# Side-chain swaps in a minibinder against a thiazole synthesis protein

The target is the bacterial 4-methyl-5(beta-hydroxyethyl)-thiazole monophosphate synthesis protein.

Target sequence: MSKKVLIPLAQGFEEAEFIGIADVLKRAKELNPDLEVVIASLNSELLVKGANSISIKADCSIEDVDIENLDAIALAGGFEGMMNLKNSNVILNIIKQLHSKNKIVAAICASPIVLNEAGVLEGEFACYPSCEVGLNGNRVNKAVVVNKNVITSAGPATAILFGLELAKKLCGDEIYQKLYEGMLLPLTK

Starting minibinder: MDEELEELLREIERILRKYMNERDAEQQVRYLRSLAEEAESFEEFREVAEQFVESLLEEFKELRQ

Modelled complex:
């Protein structure tokens, strides 16, 4: 069964977090060709500048994404990137629709704020310290938190672990374990 | 003009710059300013801002141990 994951690119996205998601999921696709990874800009401009001035070219604009067939959305952080995502009714609507279907909604660093804006944040979650103030639920000091269909993570250094958890949810434990070992995660302990 | 707000934000930015580069501190202050615009009063915003700073400082203190 094919799975389709959307990774939005907003002006001011955190580059390490975006790459942690996209690189891991693209590796998962090599092991499970039915996985589709879509990188979409929020507007017609495909070249998106990150928080540290590293630019990434999106595959398409969010306007061209078939939202009825998404299985996941994964949000990189960056405060400017987060605010641009939070101010996008398209992004908020995608999150709400996916959550209502028990599909994966995921955010790292500051971007759990966007999940809260969409009304889907509850229970335990991870985020960059301080970003939890005023949000629904309880921040825990963990690299990645899985609460039903909501996956959250803390920041740039946890981004590969966040991507690995997404790969596990989308492609299963065998692919997760191959990527964990192949990306040398045991050496980071 | 809301001089109390600007004074508080300058103080917060000064604290943030002890732990992060200038650009990251500026971005977090911009986020806090957006929260201030949504708050019903300066006192409501001040309570949120104090919690924001306290959460950050507590985490960085633990990391330094």

All structures and binding effects described here were computed, and none was measured.

## Step 1: R23L

Predicted affinity for the target following R23L, with the starting design as reference, decreased. R23, in the binder's second helix, had formed a hydrogen bond to the backbone of A51 in a target loop. With leucine there, the binder could no longer be placed reliably. Leucine is shorter and has no side-chain donor, so the swap probably removed a polar anchor.

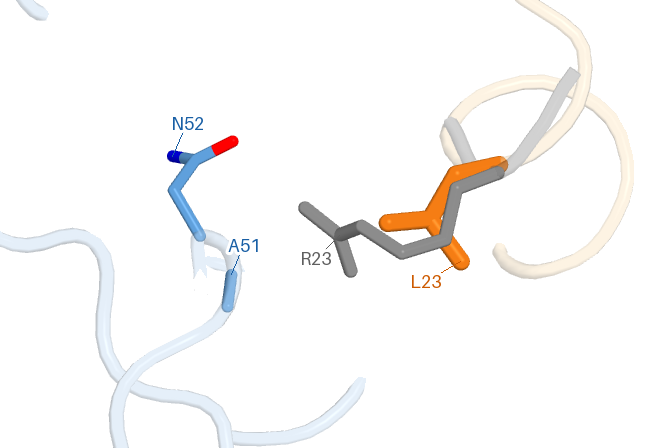
R23L is shown near target A51 and N52, with the old side chain in gray, the new one in orange and the target's residues in blue. In every panel, a dashed line is a polar contact in that particular model; the text counts only contacts that most of the models share.

## Step 2: E59L

E59L was expected to weaken binding. In the binder's third helix, E59 had rested against target P129, formed a salt bridge with target R139 and hydrogen-bonded to target N141. The variant had no dependable binding arrangement. Leucine can make neither polar interaction, and it apparently offered too little in exchange.

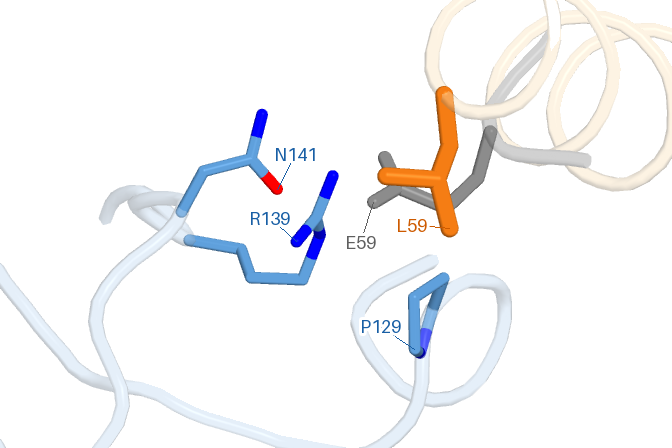
E59L is shown with target P129, R139 and N141.

## Step 3: L56F

Predicted affinity after L56F: about the same. L56, in the third helix, had fitted against the ring of target P129, whereas phenylalanine only grazed P129 and the neighboring S130. The larger, flatter side chain seemed to be tolerated without finding a closer fit, and leucine stayed.

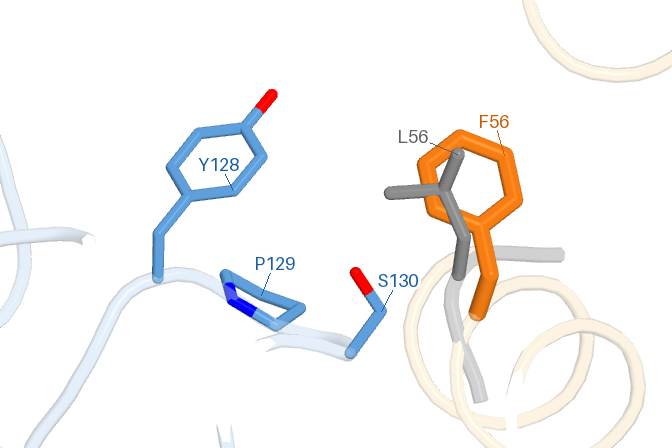
L56F is shown with target Y128, P129 and S130.

## Step 4: V48W

Following V48W, computed affinity fell relative to the starting design. V48, also in the third helix, had made only glancing contact with target V133, and with tryptophan the complex became uncertain. The bulky indole may have crowded the interface or the binder's own helices.

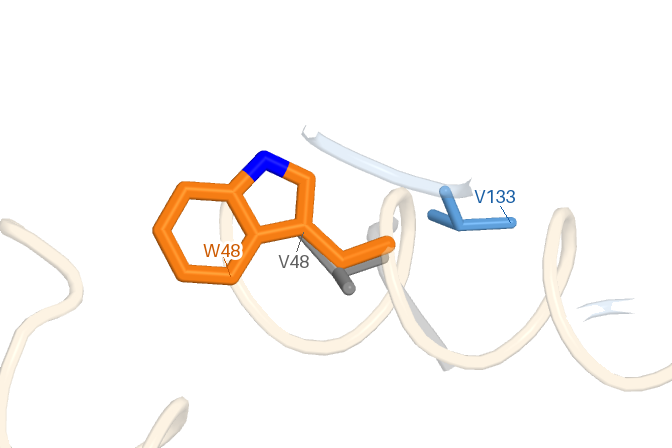
V48W is shown beside target V133.

## Step 5: Y31L

Y31L was predicted to weaken binding. From the second helix, Y31 had nestled among F79, M82, M83 and I113, a hydrophobic patch in a helical part of the target. The leucine variant found no convincing position on the target. Nonpolar character alone was evidently insufficient, perhaps because the patch needed the reach and broad face of an aromatic ring.

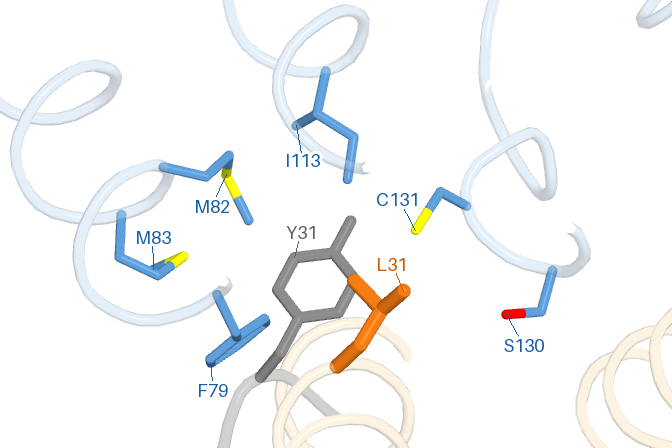
Y31L is shown with target F79, M82, M83, I113, S130 and C131.

## Step 6: R23Q/F52M/S55L/L56Y

Modelled affinity after R23Q/F52M/S55L/L56Y: reduced. Binder R23 had bonded to the backbone of target A51, while binder F52 and L56 had leaned on target S130 and P129, respectively. Binder S55 had lain against S130 and hydrogen-bonded to its backbone and to target E132.

With all four replaced, the model could not settle on a binding mode. Leucine could not reproduce the serine's hydrogen bonds, and glutamine lacked the arginine's reach, but no single swap could be blamed.

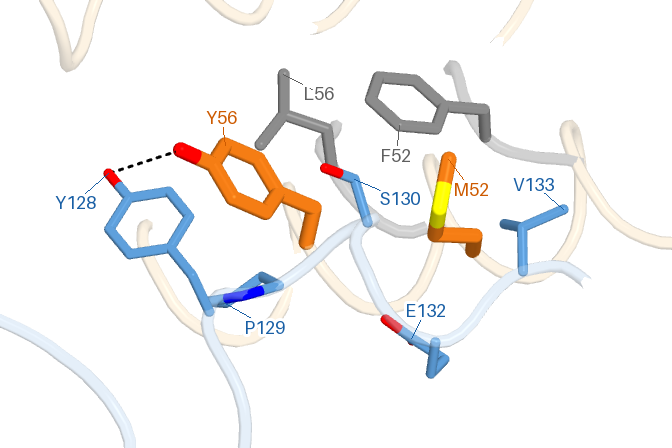
The L56Y and F52M swaps are shown with target Y128, P129, S130, E132 and V133.

## Step 7: E62A

Predicted affinity following E62A was essentially maintained. E62, near the end of the third helix, had brushed target N141. Alanine made no lasting contact, while binder E59 gained packing against N141. The glutamate at 62 therefore appeared to contribute little, and the starting sequence remained the working design.

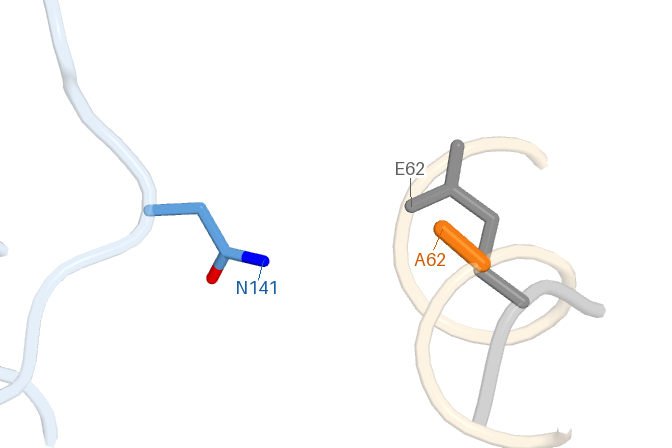
E62A is shown beside target N141.

## Step 8: Y31R

Y31R was expected to weaken binding. Replacing the tyrosine that had lain against target F79, M82, M83 and I113 again left the binder's placement in doubt. Arginine has ample length, but it would bring a charge into a nonpolar patch. Together with Y31L, this suggested that the site favored a large, uncharged ring.

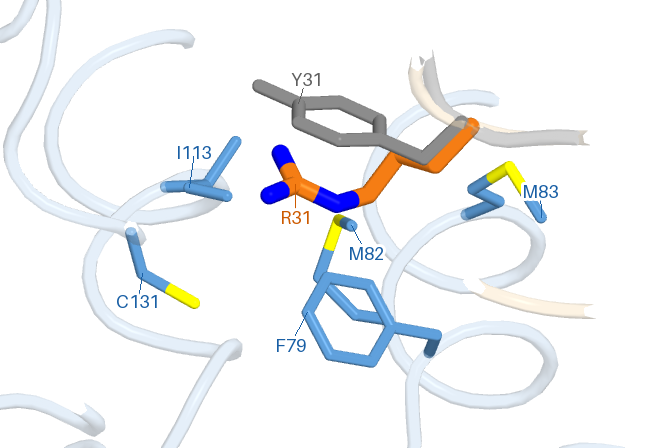
Y31R is shown with target F79, M82, M83, I113 and C131, the variant having been laid onto the earlier design's pose.

## Step 9: E59Y

Computed affinity after E59Y: improved. Tyrosine gave up the glutamate's salt bridge to target R139 and its hydrogen bond to target N141, and instead lay against both P129 and N141. The salt bridge was thus dispensable, and its loss could not alone explain the E59L result. A flat ring probably covered the proline and the asparagine in a way that branched leucine could not. E59Y was carried into the working design.

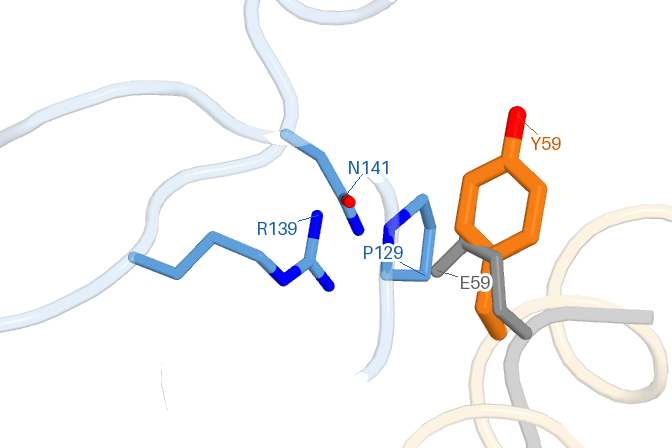
E59Y is shown with target P129, R139 and N141.

## Step 10: Q27G

Following Q27G, predicted affinity rose above that of the working design. Q27, in the second helix, had skimmed target F79 and E80, and glycine kept only a faint contact with F79. The contacts did not explain the gain, especially as glycine usually costs a helix some stability. Removing the side chain may have let the helix sit more comfortably by F79. The swap was kept.

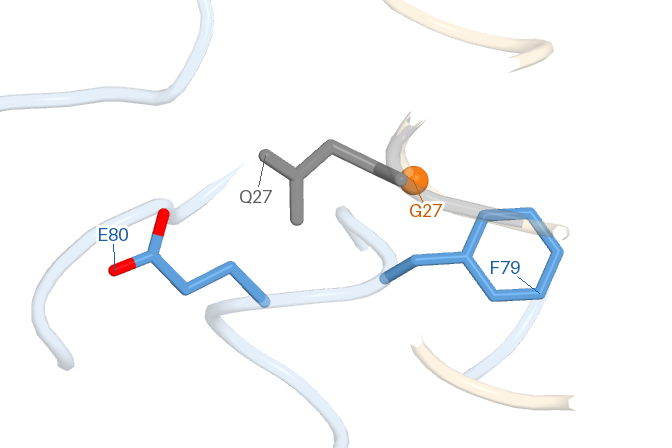
Q27G is shown with target F79 and E80.

## Step 11: F52I

F52I was predicted to leave binding much as it was. In the working design, F52 reached both target S130 and V133. Isoleucine retained only V133, but binder S55 and L56 gained packing against S130. These neighbors plausibly made up for the smaller side chain, and the working design retained F52.

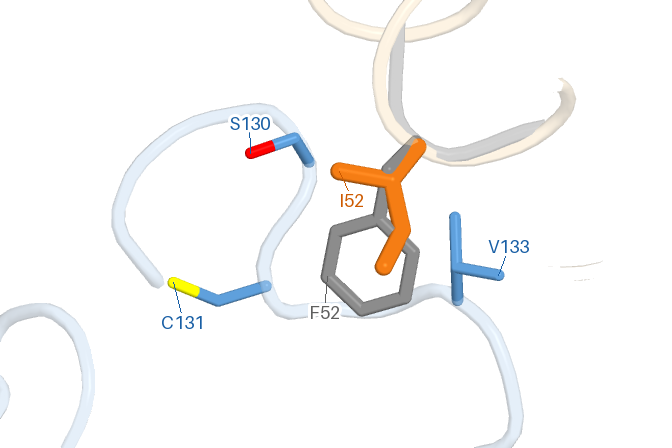
F52I is shown with target S130, C131 and V133.

## Step 12: S55K

Modelled affinity after S55K: improved. By this stage, the only steady contact of binder S55 was a hydrogen bond to target E132. Lysine replaced it with packing along E132 and V133, so its long aliphatic stem probably supplied useful contact surface. Its positive charge may also have suited the nearby glutamate, although no salt bridge was seen. S55K joined the working design.

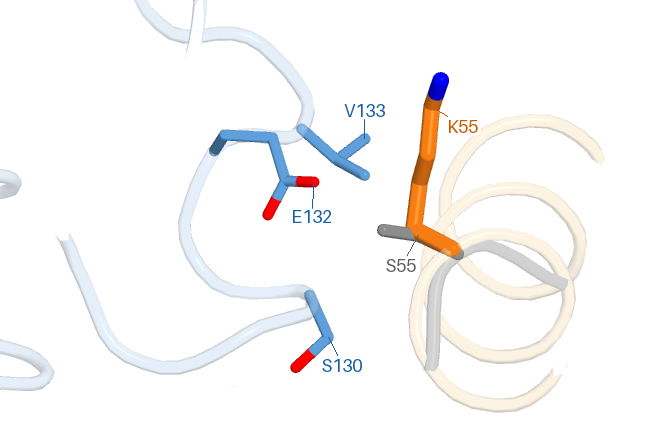
S55K is shown with target S130, E132 and V133.

## Step 13: Q28L

Predicted affinity following Q28L stayed level with that of the working design. Q28, in the second helix, had rested on target F79 and was by now hydrogen-bonded to target S130. Leucine kept the F79 contact but could not make the bond.

Elsewhere, binder K55 gained contact with S130, binder Y31 lost its packing against F79, and a salt bridge between binder E38 and target K86 disappeared. Gains and losses seemed to cancel, and the swap was not adopted at this step.

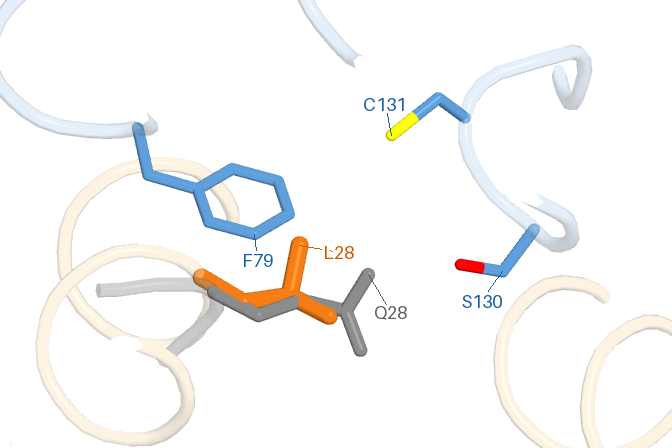
Q28L is shown with target F79, S130 and C131.

## Step 14: D2G/L5V/L16I/Q28L

D2G/L5V/L16I/Q28L was expected to improve binding. Positions 2, 5 and 16, in the binder's first helix, had no sustained contact with the target before or after. L28 lay against target F79 without the glutamine's bond to S130, and the surrounding contacts shifted just as in the previous step.

Since Q28L alone had been neutral, the gain appeared to need one or more of the first-helix swaps, with or without L28. They may have adjusted the binder's own fold, but the interface contacts offered no explanation. All four were carried forward.

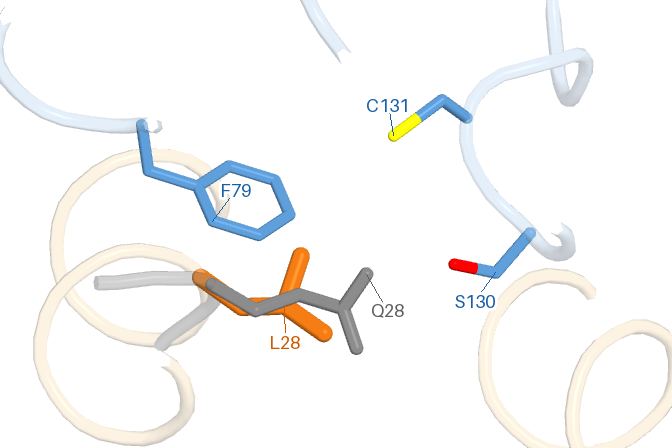
Q28L, from the combined swap, is shown with target F79, S130 and C131.

## Step 15: R30M

Computed affinity after R30M: about the same. In the working design, R30 of the second helix formed a salt bridge with target E80 and lay against target M83. Methionine preserved only the M83 contact. This suggested that the charge pair added little net benefit, as is common where water competes for the charges. R30 remained in place.

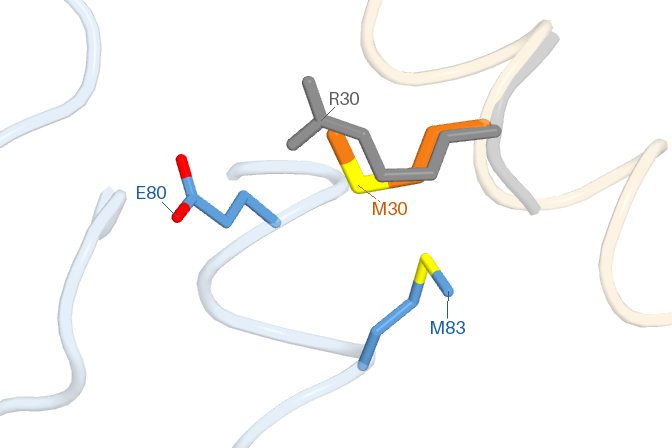
R30M is shown with target E80 and M83.

## Step 16: L28V

Following L28V, predicted affinity dropped below that of the working design. Valine still met target F79, but packing was lost between binder R30 and target M83, binder F52 and target V133, and binder L56 and target P129. Valine is shorter than either leucine or glutamine, and it branches next to the backbone. It may have shifted how the binder sat, loosening both contacting helices, and L28 was retained.

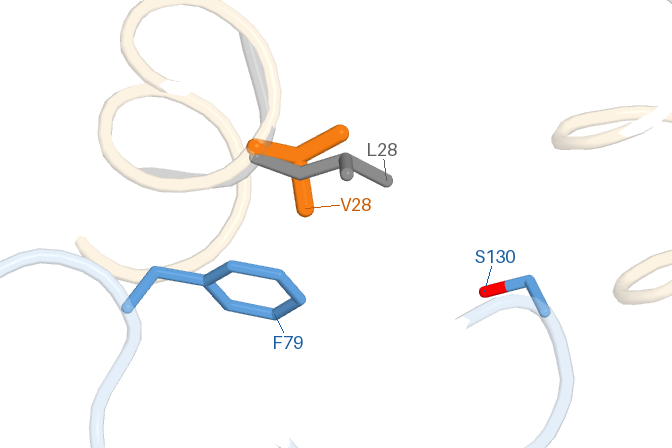
L28V is shown with target F79 and S130.

## Step 17: Q51P

Q51P was predicted to weaken binding. Both the original glutamine and the proline lay against target V133, so the contacts did not account for the decline. Proline lacks the amide hydrogen needed for helical hydrogen bonding, and it probably strained the third helix, which also carries F52, K55, L56 and Y59. The swap was dropped.

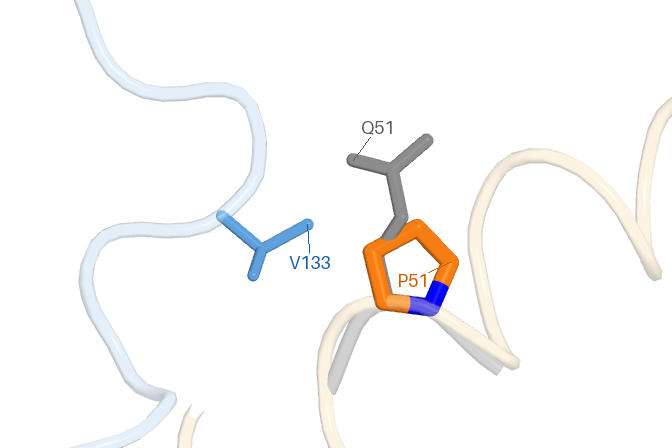
Q51P is shown beside target V133.

## The final design

The best design was the one reached in step 14, which differed from the start by D2G/L5V/L16I/Q27G/Q28L/S55K/E59Y. It was predicted to bind far better than the starting design, and its interface was modelled with confidence.

Final sequence: MGEEVEELLREIERIIRKYMNERDAEGLVRYLRSLAEEAESFEEFREVAEQFVEKLLEYFKELRQ

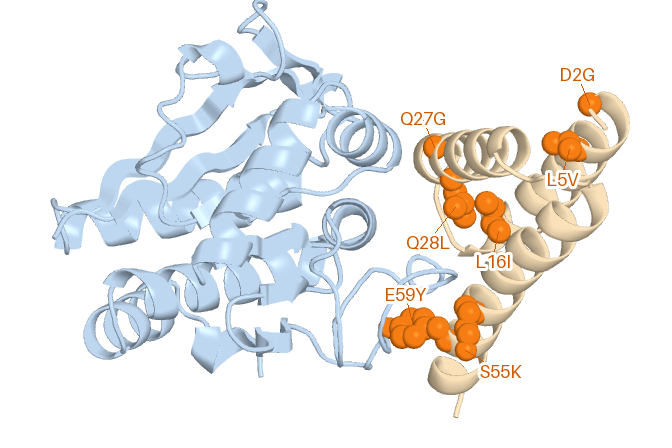
The whole final complex is shown with the target in pale blue, the binder in pale orange and the side chains that differ from the start as orange spheres.

## What the target favors

On the binder's second helix, the predictions favored tyrosine at 31, set against target M82, M83 and I113, and arginine at 23, reaching the backbone of target A51. Beside target F79, they favored glycine over glutamine at 27 and accepted either leucine or glutamine at 28. Position 30 could meet target M83 with arginine or methionine, with no evident need for the salt bridge to E80.

On the third helix, the predictions favored broad packing across the target's loops. Tyrosine at 59 covered target P129 and N141, and lysine at 55 ran along target S130, E132 and V133; each displaced a residue that had made hydrogen bonds. Hydrophobic side chains at 52 and 56 completed this surface with some latitude in shape, and Q51 rested against V133.

The predictions argued against leucine at 23 or 59, a smaller aliphatic or charged residue at 31, valine at 28, the bulk of tryptophan at 48 and proline within the third helix.